A design review of a three-helix minibinder against a phage tail protein

One place from the end of the target's chain sits a tryptophan, a broad aromatic surface that a binder can cover from several sides. The target is a phage tail protein from Pseudomonadota, and the sequence used here may be a single domain of it. The binder is a minibinder of 87 residues. All the structures here are computed, and every verdict on binding comes from a model, not from an experiment.

Target sequence: MAAYVTRQGDVLDVVALKHYGRVSSSIVTAILEANYDLSEHGPILPGGLAIDLPDMTLPSSVQNGVSLWD
Starting design: MSLLEEVDRFLDRADERMNRLRRELGLSDREVTRIFRNFRRYHKRLEELRERMRRGEASEEDEARAKFYMEVEKDLFKSEVRKVLSQ

Structure prediction before any mutation:
Amino acid sequence: MAAYVTRQGDVLDVVALKHYGRVSSSIVTAILEANYDLSEHGPILPGGLAIDLPDMTLPSSVQNGVSLWD
Amino acid sequence: MSLLEEVDRFLDRADERMNRLRRELGLSDREVTRIFRNFRRYHKRLEELRERMRRGEASEEDEARAKFYMEVEKDLFKSEVRKVLSQ
């Protein structure tokens, strides 16, 4: 529900850590899923992006889909 | 296995994963390129961290980030595959 406008050189995992008080790959992925095309910028962000920071209840389950990865 | 060896294997398998998308899902080169575009900058950052590790210049934070970005790229790959399969 919160929004954040990035500064040049912000790191997404640091933004998440500062907002939520902790960080994990599932938290970063939830942010990327909530923000269309954000993943294309990579972990180091240009300035002026508006990022929705979704309210987190801690995810307890992980999606399937692993067979093509291995 | 060392973290550097894990990162090396992870990065070396990228072309194979893209080729599997073509063979196993029948995706066009355009579709595979679009999937790769979603995580290519995460992939590039991981390559940079690998080079720091090779030089003995990686901090504990750099190593933690390398592990972290391997997981993010894995999650992004799965997310993009899932999107394609729902079409």

In the starting design, binder residues Phe10 and Arg17 on helix 1 pack on that tryptophan, target Trp69, and Phe77 on helix 3 joins them. Helix 2 lies along a more polar stretch, where binder Arg37 forms a salt bridge with target Glu40 and Tyr42 packs on Leu32, Gly42 and Pro43. On helix 3, binder Phe68 sits among target Asp13, Val23, Ser24, Ser25 and Val28, next to Tyr69, which hydrogen-bonds to Asp13. Each candidate below is compared with the working design, meaning the best so far. Most carry several replacements, so credit or blame is usually shared.

The opening candidate carries F68N, D75E and R82T, all on helix 3. It ranks far lower than the starting design, which remains the working design. Phe68 fills an apolar spot beside target Val23 and Val28, Asp75 packs on Thr29, and Arg82 has only faint contact with Glu33 and Asn64. The model finds no dependable pose for the candidate, so its new contacts cannot be read. A likely reason is that asparagine is too small and polar for the place Phe68 held.

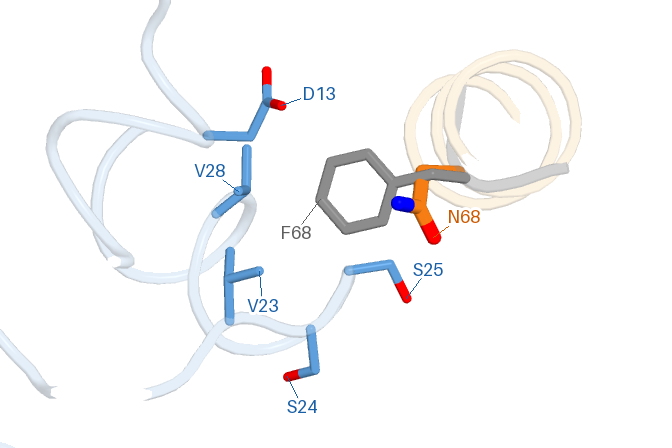
F68N laid onto the starting design's pose, with the old side chain gray, the new one orange and target residues Asp13, Val23, Ser24, Ser25 and Val28 blue. In every panel, a dashed line is a polar contact in that particular model; the description keeps to bonds found in a majority of the models.

Next come R17L on helix 1 with R65E and E73H on helix 3. By the model this candidate is much less likely to bind, and the working design is unchanged. Arg17 packs on target Trp69 and hydrogen-bonds to its backbone, Arg65 forms a salt bridge with Asp13, and Glu73 only grazes Trp69. Again no trustworthy pose emerges. R65E probably hurts by setting a negative charge near the negative Asp13, though the other two replacements may share the blame.

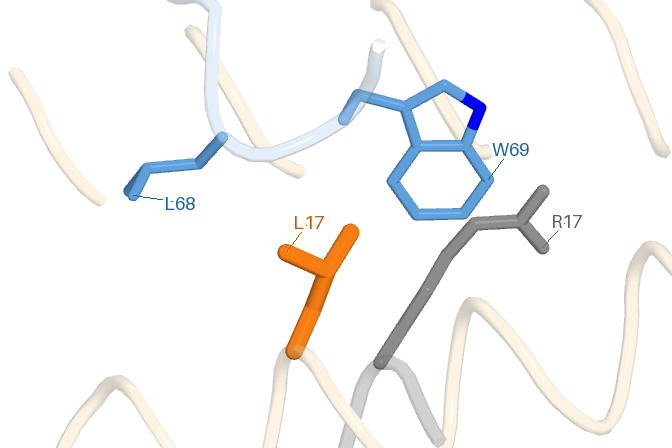
Close-up of R17L on helix 1, with target residues Leu68 and Trp69.

Another candidate combines R37S on helix 2 with Y69K and L76P on helix 3. It is a far poorer predicted binder than the working design, which is kept. Before the change, Arg37 pairs with target Glu40, Tyr69 hydrogen-bonds to Asp13 and packs on Pro43, and Leu76 packs on Leu32 and Ser39. The complex cannot be placed with any confidence afterwards. The plainest suspect is L76P, since proline tends to break a helix, but nothing here isolates it.

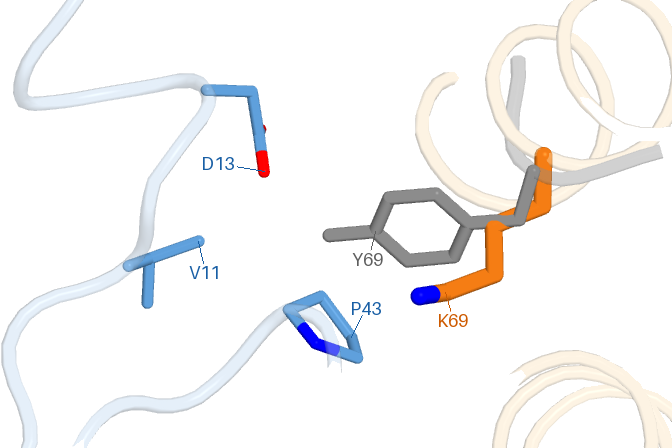
Y69K laid onto the earlier pose, with target residues Val11, Asp13 and Pro43.

L21I on helix 1, R37K on helix 2 and D75K on helix 3 are tried together. The result ranks far lower, so the working design stands. Leu21 has only slight contact with target Leu68, Arg37 pairs with Glu40, and Asp75 packs on Thr29. The variant has no reliable pose. R37K keeps the positive charge and L21I keeps an apolar side chain, while D75K reverses a charge beside an uncharged threonine. The contacts do not explain so large a fall.

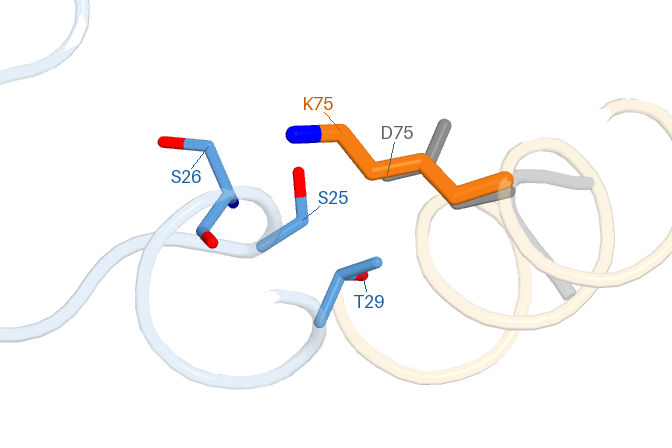
D75K laid onto the earlier pose, with target residues Ser25, Ser26 and Thr29.

The following candidate has R13K and R17K on helix 1 and S79L on helix 3. It ranks far higher than the starting design and becomes the working design. Arg13 had no steady partner, whereas Lys13 packs on target Trp69 and forms a salt bridge with Asp70. Lys17 keeps Arg17's packing on Trp69 and its hydrogen bond to that residue's backbone. Ser79 gives up a hydrogen bond to Glu33, and Leu79 packs on Leu32 and Glu33 instead. Elsewhere, Ala14 now packs on Trp69 and Arg34 reaches Tyr36 and Asp37, while Arg20 and Glu24 lose Leu68. Fuller cover of Trp69 may explain the gain, but the three replacements are not separated.

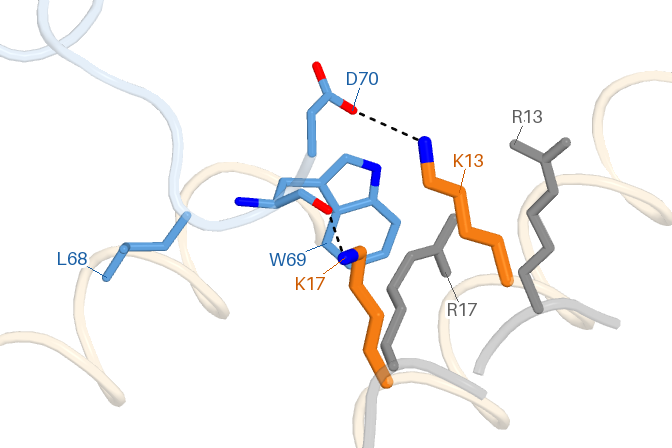
Close-up of R13K and R17K on helix 1, with target residues Leu68, Trp69 and Asp70.

R41Y on helix 2 and K74V on helix 3 are now placed in that new working design. The candidate is far less likely to bind, by the model, and is not carried forward. Arg41 hydrogen-bonds to the backbone of target Glu40 and packs on His41, while Lys74 packs on Trp69. No convincing pose is left to show what replaces them. One plausible cause is the loss of Arg41's positive charge beside the negative Glu40.

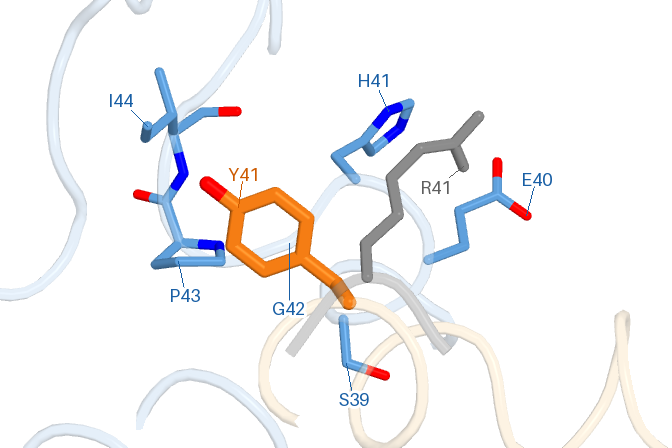
R41Y laid onto the earlier pose, with target residues Ser39, Glu40, His41, Gly42, Pro43 and Ile44.

A14S on helix 1 joins Y69M and R82I on helix 3. Ranked against the working design, this candidate falls far below it, and nothing is carried forward. Ala14 packs on target Trp69, Tyr69 hydrogen-bonds to Asp13 and packs on it and Pro43, and Arg82 scarcely meets Val62. Methionine cannot make tyrosine's hydrogen bond, yet that alone seems a thin account of such a drop. With the pose uncertain, the cause stays open.

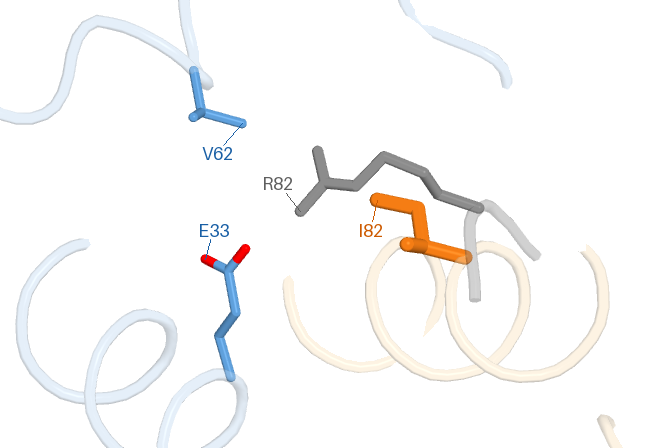
R82I laid onto the earlier pose, with target residues Glu33 and Val62.

Y42F on helix 2 is paired with F68R on helix 3. The pair makes a far poorer predicted binder, and the working design holds its place. Tyr42 packs on target Leu32, Ser39, Gly42 and Pro43, and phenylalanine would remove only its hydroxyl. F68R is the more drastic replacement, putting a long charged side chain where Phe68 packs against Val23 and Val28. That charge probably fits the apolar surroundings badly, although the model offers no firm pose to confirm it.

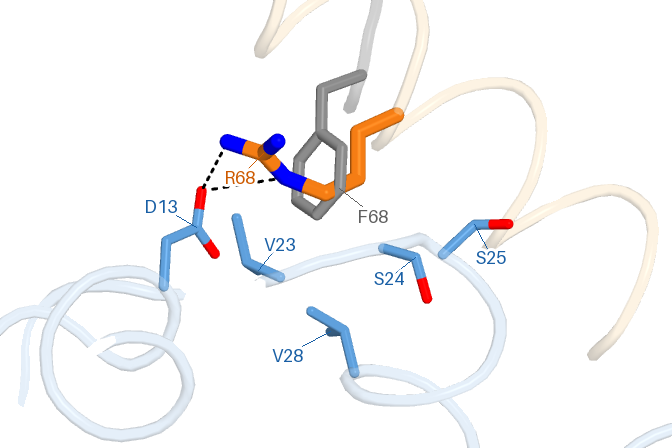
Close-up of F68R on helix 3, with target residues Asp13, Val23, Ser24, Ser25 and Val28.

Three helix 3 positions change together in E71Q, K74E and L76M. This candidate ranks far lower, leaving the working design as it was, but here the new contacts can be read. Gln71 stays loosely near target Ser25, as Glu71 was. Glu74 loses the packing on Trp69 that Lys74 had, and Met76 moves from Ser39 to Leu32. Phe10, Lys13 and Ala14 also let go of Trp69, while Phe68 gains packing on Leu68. The weakened cover of Trp69 is the likeliest reason for the fall, whichever replacement sets it off.

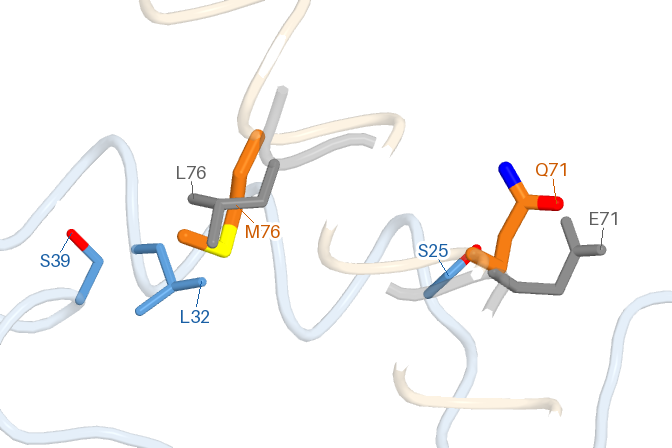
Close-up of E71Q and L76M on helix 3, with target residues Ser25, Leu32 and Ser39.

R34Y and R37V on helix 2 are tested with K74R on helix 3. The model again rates the candidate much less likely to bind, and the working design is retained. Arg34 packs on and hydrogen-bonds to target Tyr36 and pairs with Asp37, Arg37 pairs with Asp37 and Glu40, and Lys74 packs on Trp69. The replacements leave no settled pose. Removing two positive charges that face Asp37 and Glu40 is a reasonable explanation, while K74R at least preserves its charge.

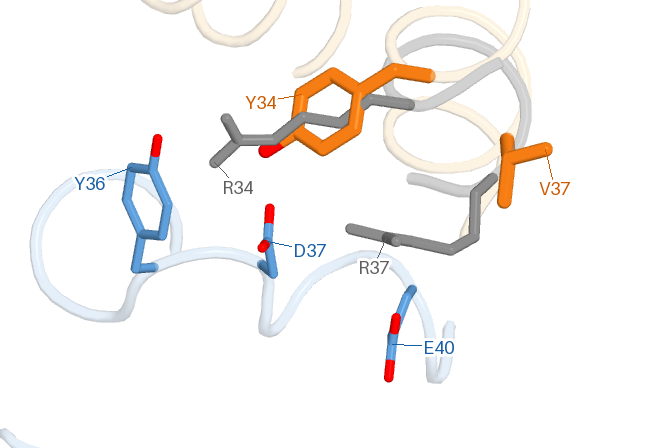
R34Y and R37V laid onto the earlier pose, with target residues Tyr36, Asp37 and Glu40.

F68Q and F77Y, both on helix 3, form the next candidate. It ranks far lower than the working design, which continues unchanged. Phe68 still packs among target Asp13, Val23, Ser24, Ser25 and Val28, and Phe77 packs on Trp69. Tyrosine keeps an aromatic ring at 77, but glutamine brings a polar amide to 68. That polarity probably suits the valines poorly, though the pose is too uncertain to show it.

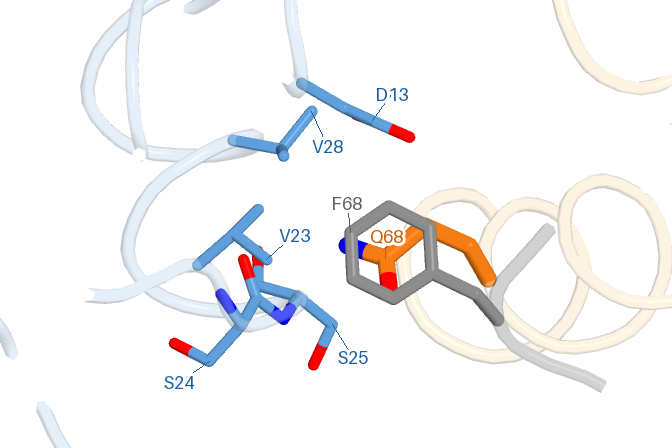
Close-up of F68Q on helix 3, with target residues Asp13, Val23, Ser24, Ser25 and Val28.

Helix 3 then takes F68L, Y69M and L79I. This candidate ranks level with the working design, which is therefore kept. Leu68 holds on to target Asp13, Ser24 and Ser25 but loses Val23 and Val28. Met69 drops the hydrogen bond to Asp13 and only skims Pro43, and Ile79 keeps Glu33 but not Leu32. In return, Arg41 packs on Gly42 and Glu71 on Ser25. All three positions stay apolar or become so, which may be why the losses cost little overall.

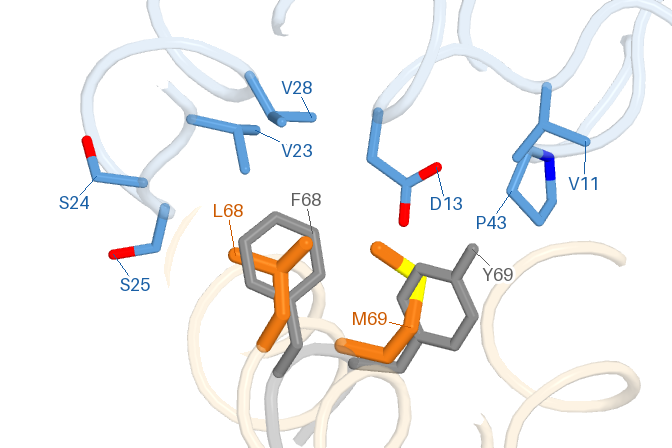
Close-up of F68L and Y69M on helix 3, with target residues Val11, Asp13, Val23, Ser24, Ser25, Val28 and Pro43.

F68L returns, this time with K78V, also on helix 3. The candidate is a better predicted binder and becomes the working design. Leu68 makes the same contacts with target Asp13, Ser24 and Ser25 as before. Lys78 had only loose contact with Ser67, Leu68 and Trp69, whereas Val78 packs on Val62, Gly65 and Leu68. Glu71 also packs on Ser25, and Asp75 on Val62. An apolar valine probably suits Val62 and Leu68 better than a charged lysine, but K78V is not tested alone.

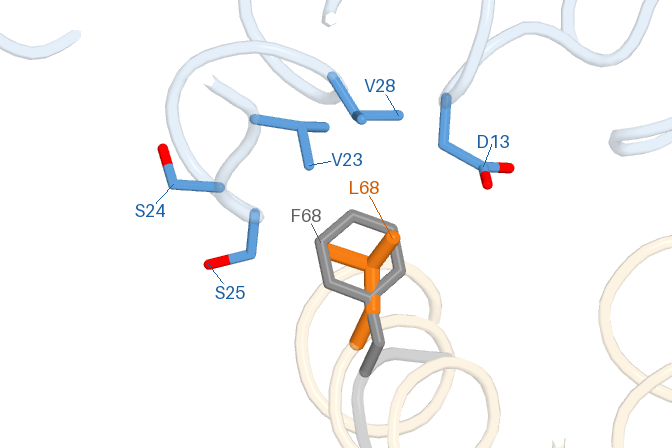
Close-up of F68L on helix 3, with target residues Asp13, Val23, Ser24, Ser25 and Val28.

K17L on helix 1 is combined with R34H and N38L on helix 2. The candidate ranks lower, a clear step down but not a collapse, and the working design remains. Leu17 still packs on target Trp69 but loses the hydrogen bonds to the backbone of Leu68 and Trp69. His34 keeps only a weak touch on Asp37. Leu38 packs on Asp37 and Glu40 and keeps its own backbone's hydrogen bond to Ser39, but loses the one to Asp37. Val78 and Leu79 also give up packing, while Lys74 gains a backbone hydrogen bond to Trp69. The shared reason may be polar partners left unmatched.

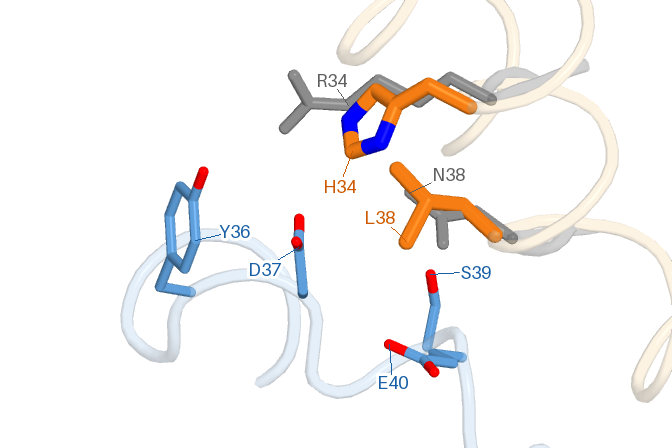
Close-up of R34H and N38L on helix 2, with target residues Tyr36, Asp37, Ser39 and Glu40.

L76F, L79Y and E80G alter the end of helix 3. The outcome is a far lower rank, and the working design is not displaced. Leu76 packs on target Ser39, Leu79 packs on Leu32, Glu33 and Val62, and Glu80 sits unhelpfully close to the like-charged Asp37. Removing that charge might have been expected to help, so the trouble probably lies elsewhere. Two bulkier aromatic side chains may not fit where leucines did, but no dependable pose shows this.

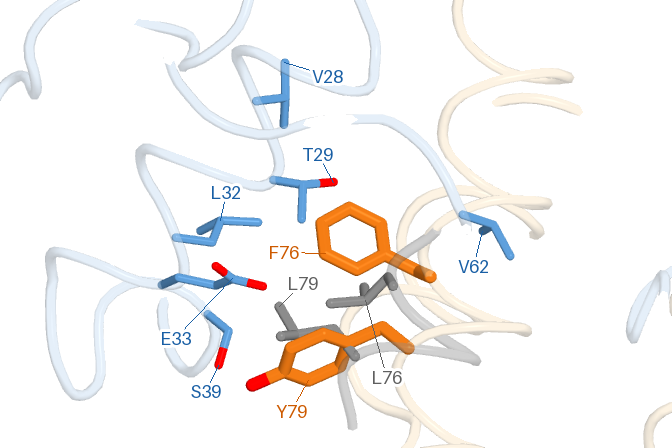
Close-up of L76F and L79Y on helix 3, with target residues Val28, Thr29, Leu32, Glu33, Ser39 and Val62.

N38D and R41N sit close together on helix 2. The model makes this candidate far less likely to bind, so the working design stays. Asn41 keeps the hydrogen bond to the backbone of target Glu40 and the packing on His41, and adds Gly42. Asp38, however, loses the hydrogen bonds to Asp37 and Ser39. Glu80 moves from Asp37 to a hydrogen bond with Ser39, while Lys17 and Tyr42 each lose a contact. The likely fault is Asp38's negative charge, now close to both Asp37 and Glu40.

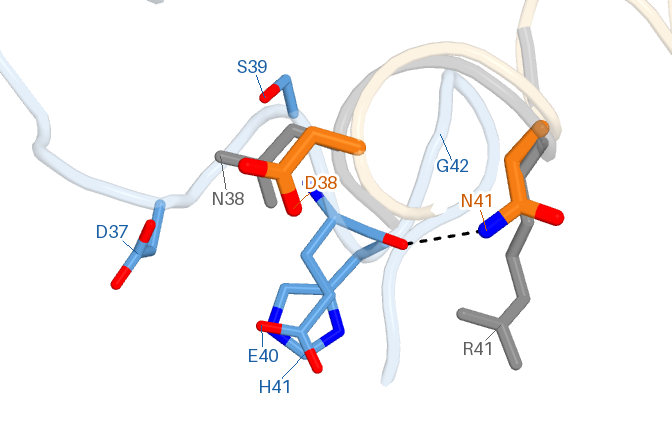
Close-up of N38D and R41N on helix 2, with target residues Asp37, Ser39, Glu40, His41 and Gly42.

R45P on helix 2 and F77M on helix 3 make up a further candidate. It ranks far lower, and the working design is left in place. Pro45 still packs on target Pro43 and Met77 still packs on Trp69. Asn38 shifts from Asp37 to Glu40, Arg41 also packs on Glu40, Glu80 hydrogen-bonds to Ser39, and Lys17 loses its hydrogen bond to the backbone of Leu68. These modest shifts do not explain the size of the drop. Proline's tendency to disrupt a helix is a possible cause that contacts would not reveal.

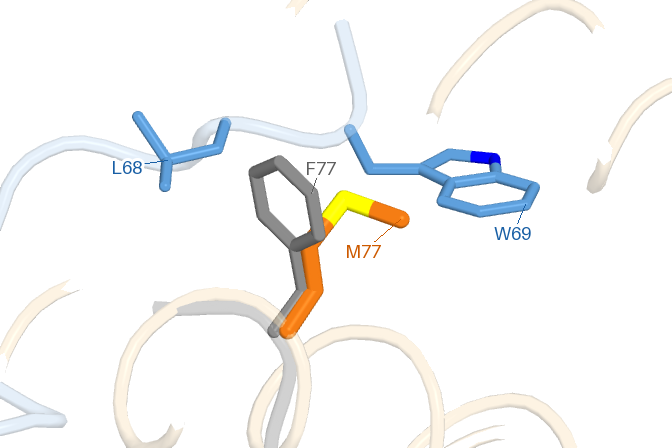
Close-up of F77M on helix 3, with target residues Leu68 and Trp69.

The best design overall is therefore the one that joined F68L and K78V to R13K, R17K and S79L. It ranks far higher than the starting design, and its modelled interface is confident.

Final design: MSLLEEVDRFLDKADEKMNRLRRELGLSDREVTRIFRNFRRYHKRLEELRERMRRGEASEEDEARAKLYMEVEKDLFVLEVRKVLSQ

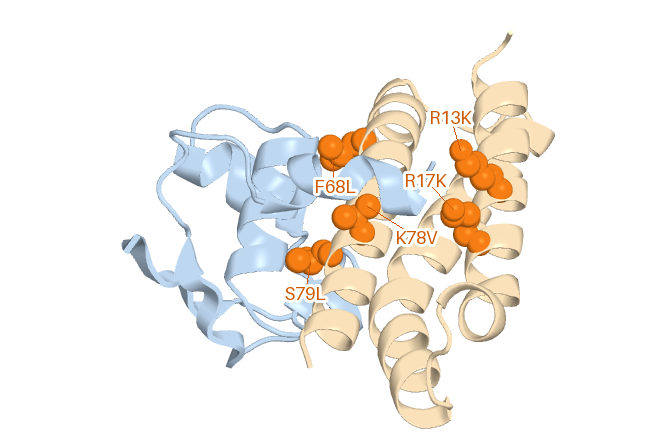
The whole final complex, with the target pale blue, the binder pale orange and the side chains that differ from the starting design shown as orange spheres.

The predictions favor a binder that covers target Trp69 from two helices, with Phe10, Lys13, Ala14 and Lys17 on helix 1 and Lys74 and Phe77 on helix 3. At 17, a long, positively charged side chain looks better than leucine, which appears only in candidates that rank lower. Position 68 gives the steadiest lesson: it wants an apolar side chain. Phenylalanine and leucine both serve, while asparagine, glutamine and arginine all appear in far weaker candidates. Positions 78 and 79 also seem to suit apolar side chains, valine and leucine, facing Val62, Leu68 and Leu32.

Helix 2 meets the acidic stretch at Asp37 and Glu40, where Arg34, Arg37, Asn38 and Arg41 look worth keeping. Charge alone may not be enough, since lysine at 37 also sits in a far weaker candidate. Tyr69 is useful for Asp13 but perhaps not essential, because methionine there once ranks level. It is prudent to avoid new negative charges near Asp13, Asp37 or Glu40, and proline within the helices. These cautions rest on replacements made in groups, so testing them singly would be the most informative next step.